Substitutions in a helical minibinder against CheW

An isoleucine on a β-strand of CheW, a bacterial chemotaxis protein, lay at the centre of the site, offering both a nonpolar side chain and a backbone open to hydrogen bonding. Mutants of a 79-residue minibinder were compared at this site, each against the best design so far, termed the incumbent. All structures and outcomes were computed, and no affinity measurement supports them.

Target sequence: MTENFELVDQNQKNSINREGKYLTFSLAGEEYGIVILKVKEIIGMMAVTPVPKTPSYVKGVINLRGKVIPVADLRLKFDMEEAAYTERTCIIVVEIKDGLGHVLMGIVVDSVSEVLNIKGGEIEDTPAFGIQMDTDYILGMAKTGGGVKILLDIDKVFGGEEMLELDKAA

Starting binder sequence: NEEIIYKIKVVYINVQILIEHIEFKREAEELERELKEVLEDYERNGKGDEEELERFYRRKYRFLNRLRDELQEEYDRNQ

Co-folded model of the target and the binder:
Amino acid sequence: MTENFELVDQNQKNSINREGKYLTFSLAGEEYGIVILKVKEIIGMMAVTPVPKTPSYVKGVINLRGKVIPVADLRLKFDMEEAAYTERTCIIVVEIKDGLGHVLMGIVVDSVSEVLNIKGGEIEDTPAFGIQMDTDYILGMAKTGGGVKILLDIDKVFGGEEMLELDKAA
Amino acid sequence: NEEIIYKIKVVYINVQILIEHIEFKREAEELERELKEVLEDYERNGKGDEEELERFYRRKYRFLNRLRDELQEEYDRNQ
Repeated sequence: MTENFELVDQNQKNSINREGKYLTFSLAGEEYGIVILKVKEIIGMMAVTPVPKTPSYVKGVINLRGKVIPVADLRLKFDMEEAAYTERTCIIVVEIKDGLGHVLMGIVVDSVSEVLNIKGGEIEDTPAFGIQMDTDYILGMAKTGGGVKILLDIDKVFGGEEMLELDKAA
Repeated sequence: NEEIIYKIKVVYINVQILIEHIEFKREAEELERELKEVLEDYERNGKGDEEELERFYRRKYRFLNRLRDELQEEYDRNQ
């Protein structure tokens, strides 16, 4: 009883806090979204300079207007099957909170889709059943335009230990 | 046609992102409107002159990059 009341109350609060503009993109046939304020820009896939002793999902670094930015492949981060890059493959440059500061990171995605306003009422919590990913970084599931979009908290996708390794690669 | 339209869409999305970070850029809003119109026209009609679309893409991509440079300069000054 108390748990049910708390779950309902938390769902309502989470819906209000999670609404807003999202950049949506495709990854292995599924649609994902990240809060647009975390996104700095989108660039086409480009050659990445490999860096030794990094996790397999870290493809290396790129030079973005004088800044060296680590690039991670989101398929590999999520243990998805690797795919060849195409003309539609993009790097989404995001700004991730890291303690007192922020770090830039590129994430490789299959393609970008659109910017959507997502209302709190369209967002549902992630069910435990049926999700194969770690749910700590999933904000929720949005039903819009006849499809479901997995909303990510990009600050949580890469943990603190992983951020230390990405900092070393940069 | 589909590949150049995708490139134009990426510029449109980048302008939408930029607008979220720029406090007063009417130029960015006008650029967004122009890109949206081209994308909507393609959705309705399904065709366009590929050379004309490529020139449009290159011009708007240059303009986007100029606005990004202005935003970076504002950021650097406010540090």

In the starting model, binder helix 1 surrounded that isoleucine, target I42, with V10, L-shaped by no other element of the binder, together with I13, N14 and I17. Binder helix 3 reached the site through R68, which formed a salt bridge with target E41.

1. Y6L was predicted to be harmless, with no clear gain. Binder Y6 had rested against target R88, C90 and S111 and hydrogen-bonded to the backbone of R88 and V112. Leucine, lacking a hydroxyl, only packed against target E87 and R88. New contacts elsewhere, including a bond from binder K9 to the target V112 backbone, may have offset the loss. The starting design remained the incumbent.

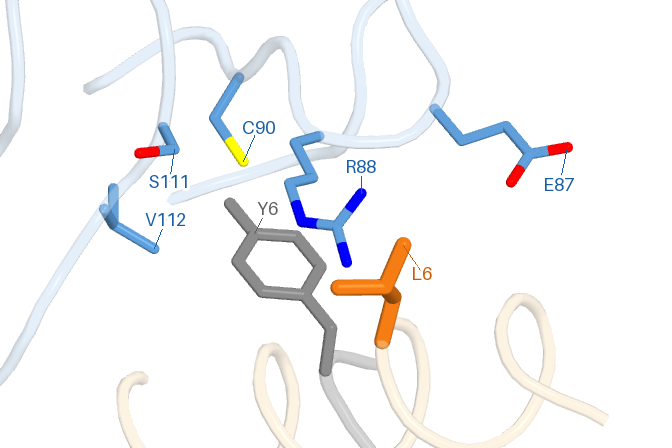
Y6L beside target E87, R88, C90, S111 and V112, with the old side chain gray, the new one orange and target residues blue. These views use one predicted model apiece and draw its polar contacts as dashes; the discussion ignores those that don't recur across predictions.

2. I13L came out ahead in the prediction and was carried forward. Both isomers lay against target I42, V112 and E114, while binder K9 gained a hydrogen bond to the target V112 backbone. Leucine branches farther from the main chain and favors helices more than isoleucine does, so it may have settled more easily onto the same patch.

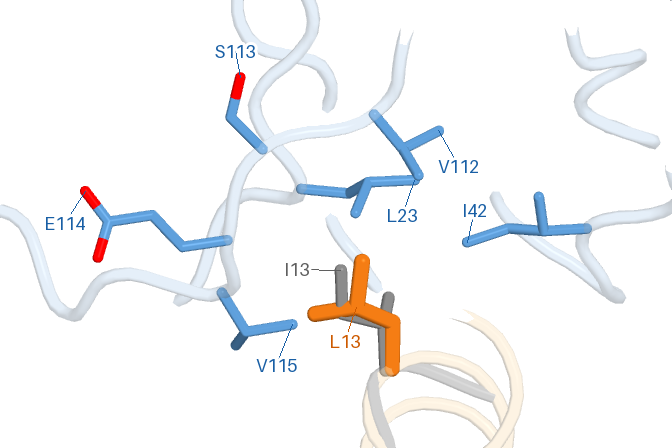
I13L among target L23, I42 and V112 to V115.

3. I17M was predicted to be very harmful and was dropped. Binder I17 had fitted against target I36, V39, K40 and I42. Methionine exchanged K40 for E41, and binder H21 also lost contact with target K40. This hollow probably suited a compact, β-branched side chain better than a long, flexible one.

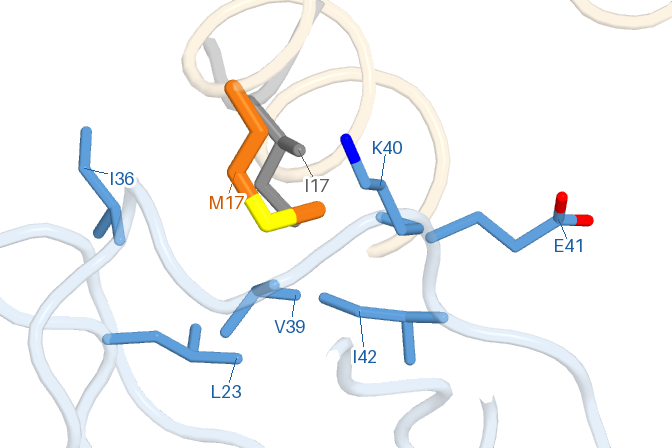
I17M among target L23, I36 and V39 to I42.

4. F63E/L64Y was predicted to be helpful, and this mutant became the incumbent. Both positions lay in binder helix 3. Residue 63 had no stable target contact before or after, and the new Y64 merely grazed target E41. Binder R68 shifted its packing from target E41 to R65 but kept its salt bridge. These small changes did not clearly explain the gain, and neither substitution was tested alone.

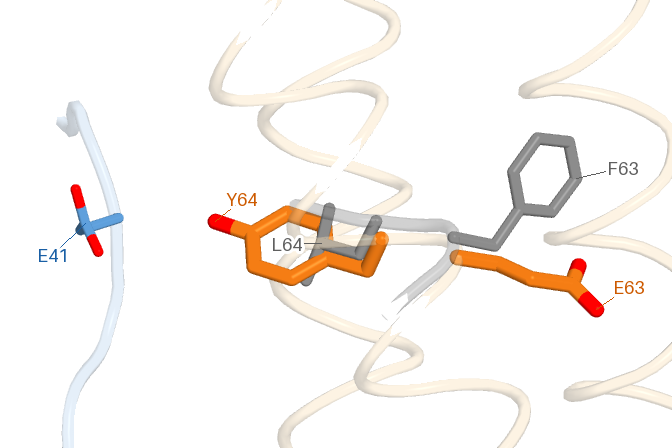
F63E/L64Y with target E41.

5. L13F/R68P came out far behind in the prediction and was rejected. Phenylalanine kept the partners of binder L13 and spread onto target S113 and V115, while binder K9 lost its hydrogen bonds to the backbone of target V112 and S113. Proline gave up the salt bridge to target E41 and the contact with R65. The ring may have crowded the strand, and proline may have distorted helix 3, but their effects could not be separated.

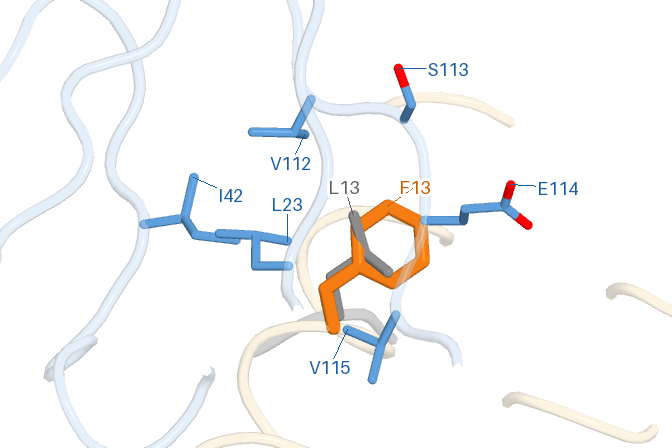
L13F among target L23, I42 and V112 to V115.

6. R68W left the prediction about level, so the incumbent stood. Tryptophan lay against target E41 and R65, removing both the salt bridge to the former and the like-charge pairing with the latter. Binder Y64 and N65 gained hydrogen bonds to target E41 and R65, respectively. The salt bridge thus appeared replaceable, at least when other contacts formed.

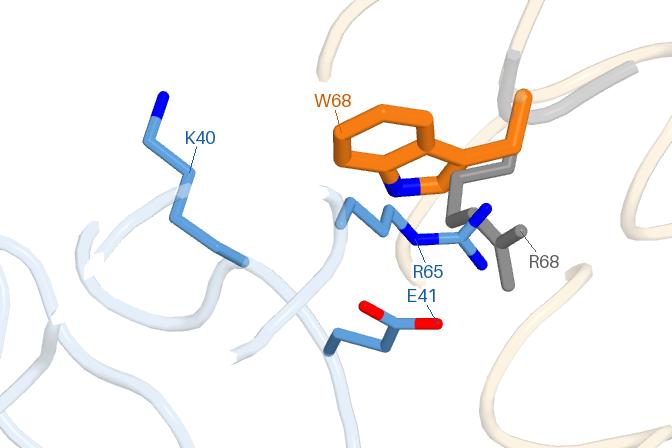
R68W beside target K40, E41 and R65.

7. N14D was predicted to be harmful and was not kept. Like asparagine, aspartate touched target I42 and hydrogen-bonded to its backbone, but it also pressed against target E41. Binder K9 lost its bond to target V112. A negative charge partly shielded from water and next to a glutamate was plausibly more costly than the neutral amide.

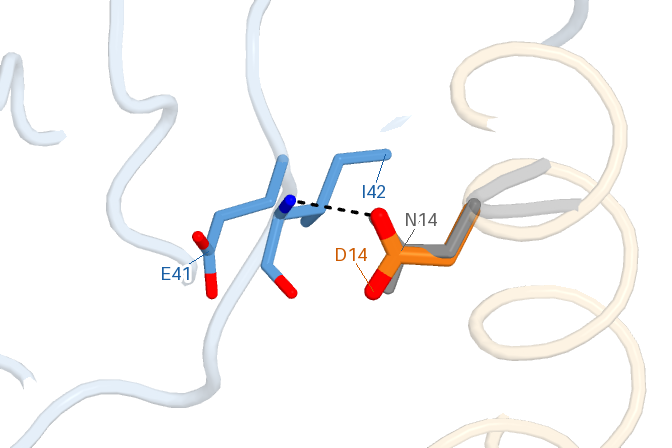
N14D beside target E41 and I42.

8. K9H was harmless in the prediction but brought no advantage, and lysine stayed. Binder K9 had hydrogen-bonded to the backbone of target V112 and S113, whereas histidine reached only S113. This suggested that the V112 bond mattered little by itself, and was unlikely to explain the earlier outcomes alone.

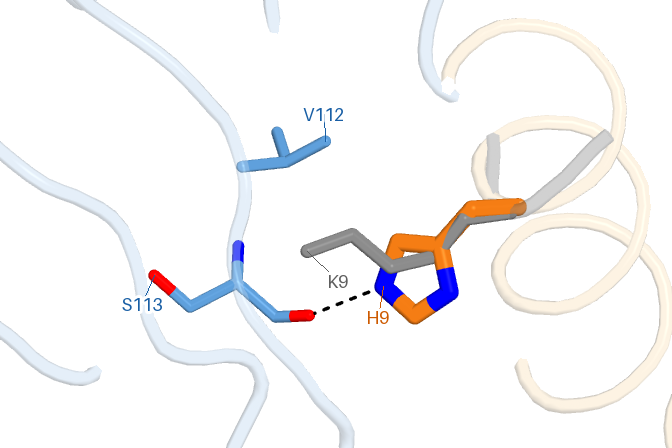
K9H beside target V112 and S113.

9. N14V/I17Y fell far behind in the prediction and was discarded. The mutant could not be placed reliably on CheW, so no new contacts could be read. Valine cannot make the side-chain hydrogen bond that tied binder N14 to target I42, and tyrosine may have been too large for the space by target I36 and V39. Either or both could have been responsible.

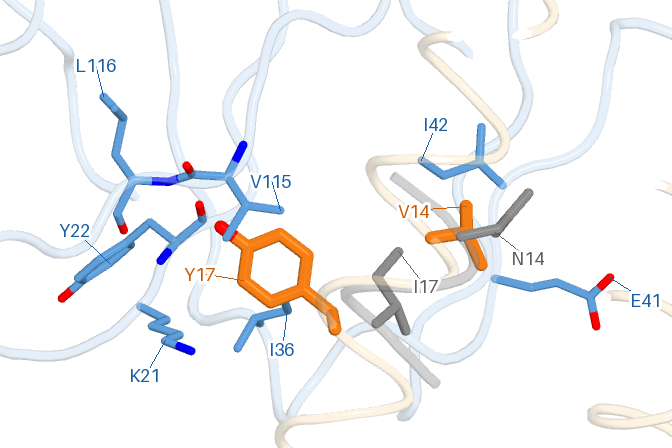
N14V/I17Y laid onto the earlier design's pose, near target K21, I36, E41, I42 and V115.

10. E3Y/I17L came out behind in the prediction, leaving the incumbent in place. Tyrosine at binder position 3 leaned on target E87, relieving a like-charge pairing but forfeiting the salt bridge to target R88. Leucine at position 17 traded target K40 for E41, just as methionine had. The parallel hinted at a preference for the shape of isoleucine, although I17L was not tested separately.

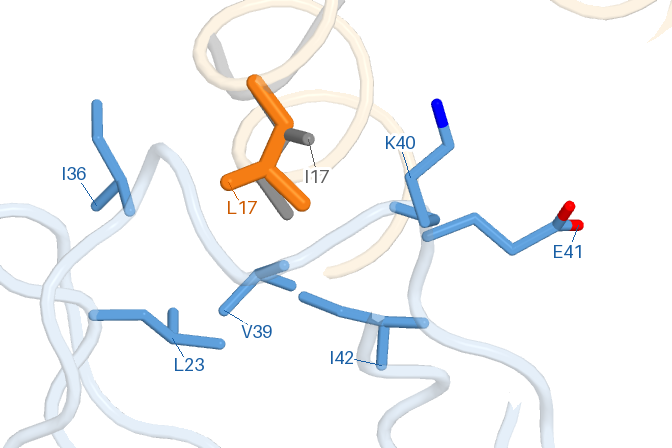
I17L among target L23, I36 and V39 to I42.

11. V11T/R62E was predicted to be helpful, and both substitutions were retained. Neither binder position, in helices 1 and 3 respectively, held a lasting target contact in either form. The only addition was packing between binder E3 and target E87, which hardly accounted for the result. An effect on the binder's own fold or surface charge was possible, but could not be assigned to either substitution.

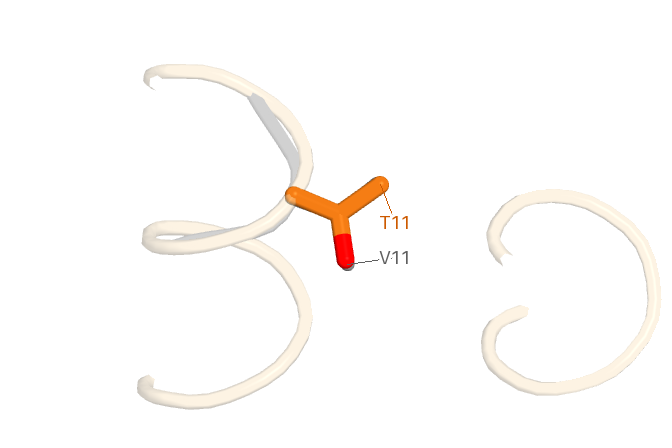
V11T, with no target residue near enough to be drawn.

12. F24D moved ahead in the prediction and gave the next incumbent. This residue, in the binder loop after helix 1, had no stable contact with CheW before or after, so the contacts offered no explanation. Aspartate is common in turns and well solvated, and may have suited the loop better than an aromatic ring.

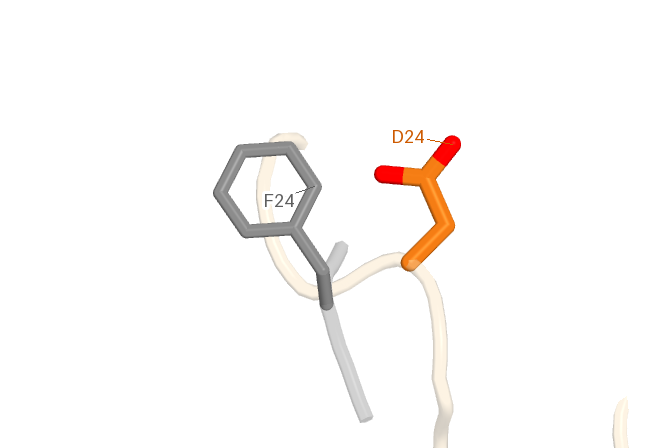
F24D, with no target residue within drawing range.

13. N14Y was predicted to be strongly harmful and was set aside. Tyrosine still touched target I42 but no longer bonded to its backbone. Farther along the helix, binder Y6 lost its hydrogen bonds to target R88 and V112 and its contact with C90. The bulky ring probably shifted helix 1, and a salt bridge regained between binder R68 and target E41 did not compensate.

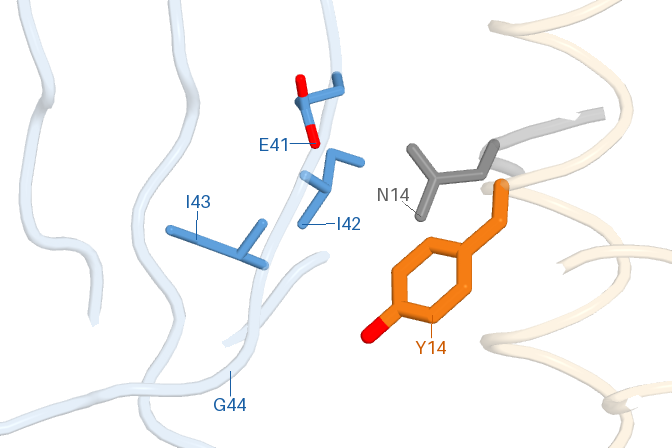
N14Y beside target E41, I42, I43 and G44.

14. E2D made little difference to the prediction and was not adopted. At the start of binder helix 1, both acids only brushed target R88. Shortening so peripheral a side chain while keeping its charge presumably disturbed little.

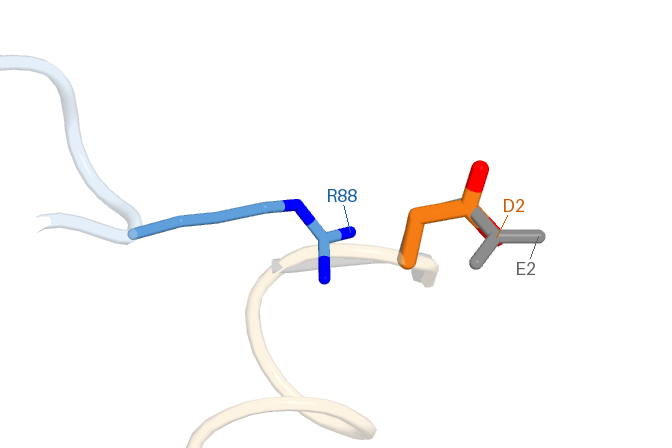
E2D near target R88.

15. E3R was predicted to be harmless, though no better, and the incumbent was kept. Binder E3 had sat near the like charge of target E87, whereas arginine packed against it and formed a salt bridge. Water may have screened this pairing at the edge of the site, limiting its value.

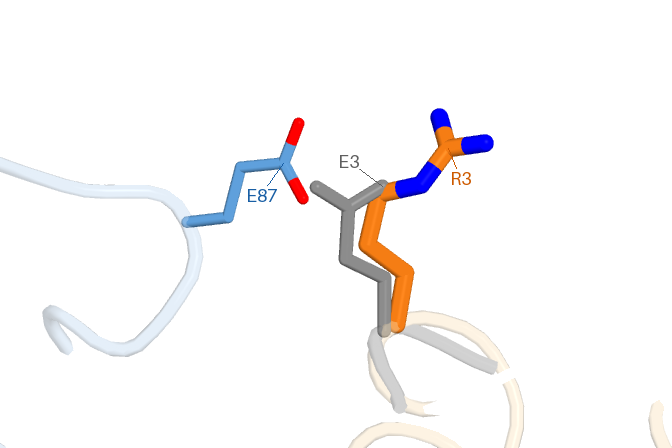
E3R beside target E87.

The best design overall was mutant 12, which carried V11T/I13L/F24D/R62E/F63E/L64Y. It came out far ahead of the starting design in the prediction, with a confidently modelled interface.

Final binder sequence: NEEIIYKIKVTYLNVQILIEHIEDKREAEELERELKEVLEDYERNGKGDEEELERFYRRKYEEYNRLRDELQEEYDRNQ

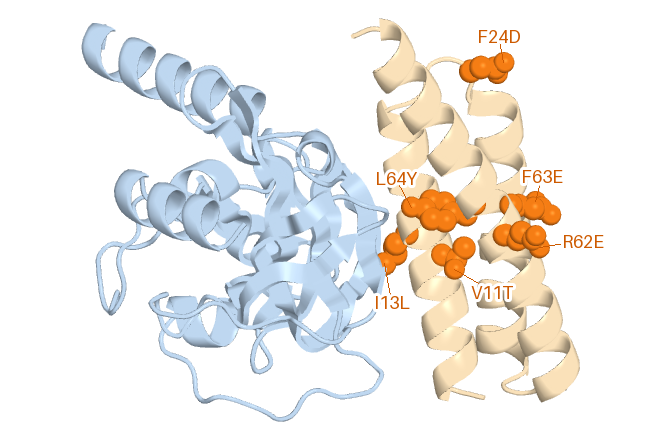
The final complex, with CheW pale blue, the binder pale orange and side chains that differ from the start shown as orange spheres.

Taken together, the predictions favored an interface carried by binder helix 1, with closely fitting side chains around target I42: leucine at position 13, a small neutral amide at 14 to bond with the target backbone, and isoleucine at 17. Binder V10, Q16, E20 and H21 also made contacts, including a salt bridge from E20 to target K21, but were never varied. Binder positions 2, 3, 6, 9 and 68 each tolerated a replacement, and mutants with more polar or acidic residues away from the interface came out ahead. The predictions disfavored an acid or a large ring at position 14 and methionine at 17. They also disfavored L13F/R68P, N14V/I17Y and E3Y/I17L, although these were assessed only as pairs.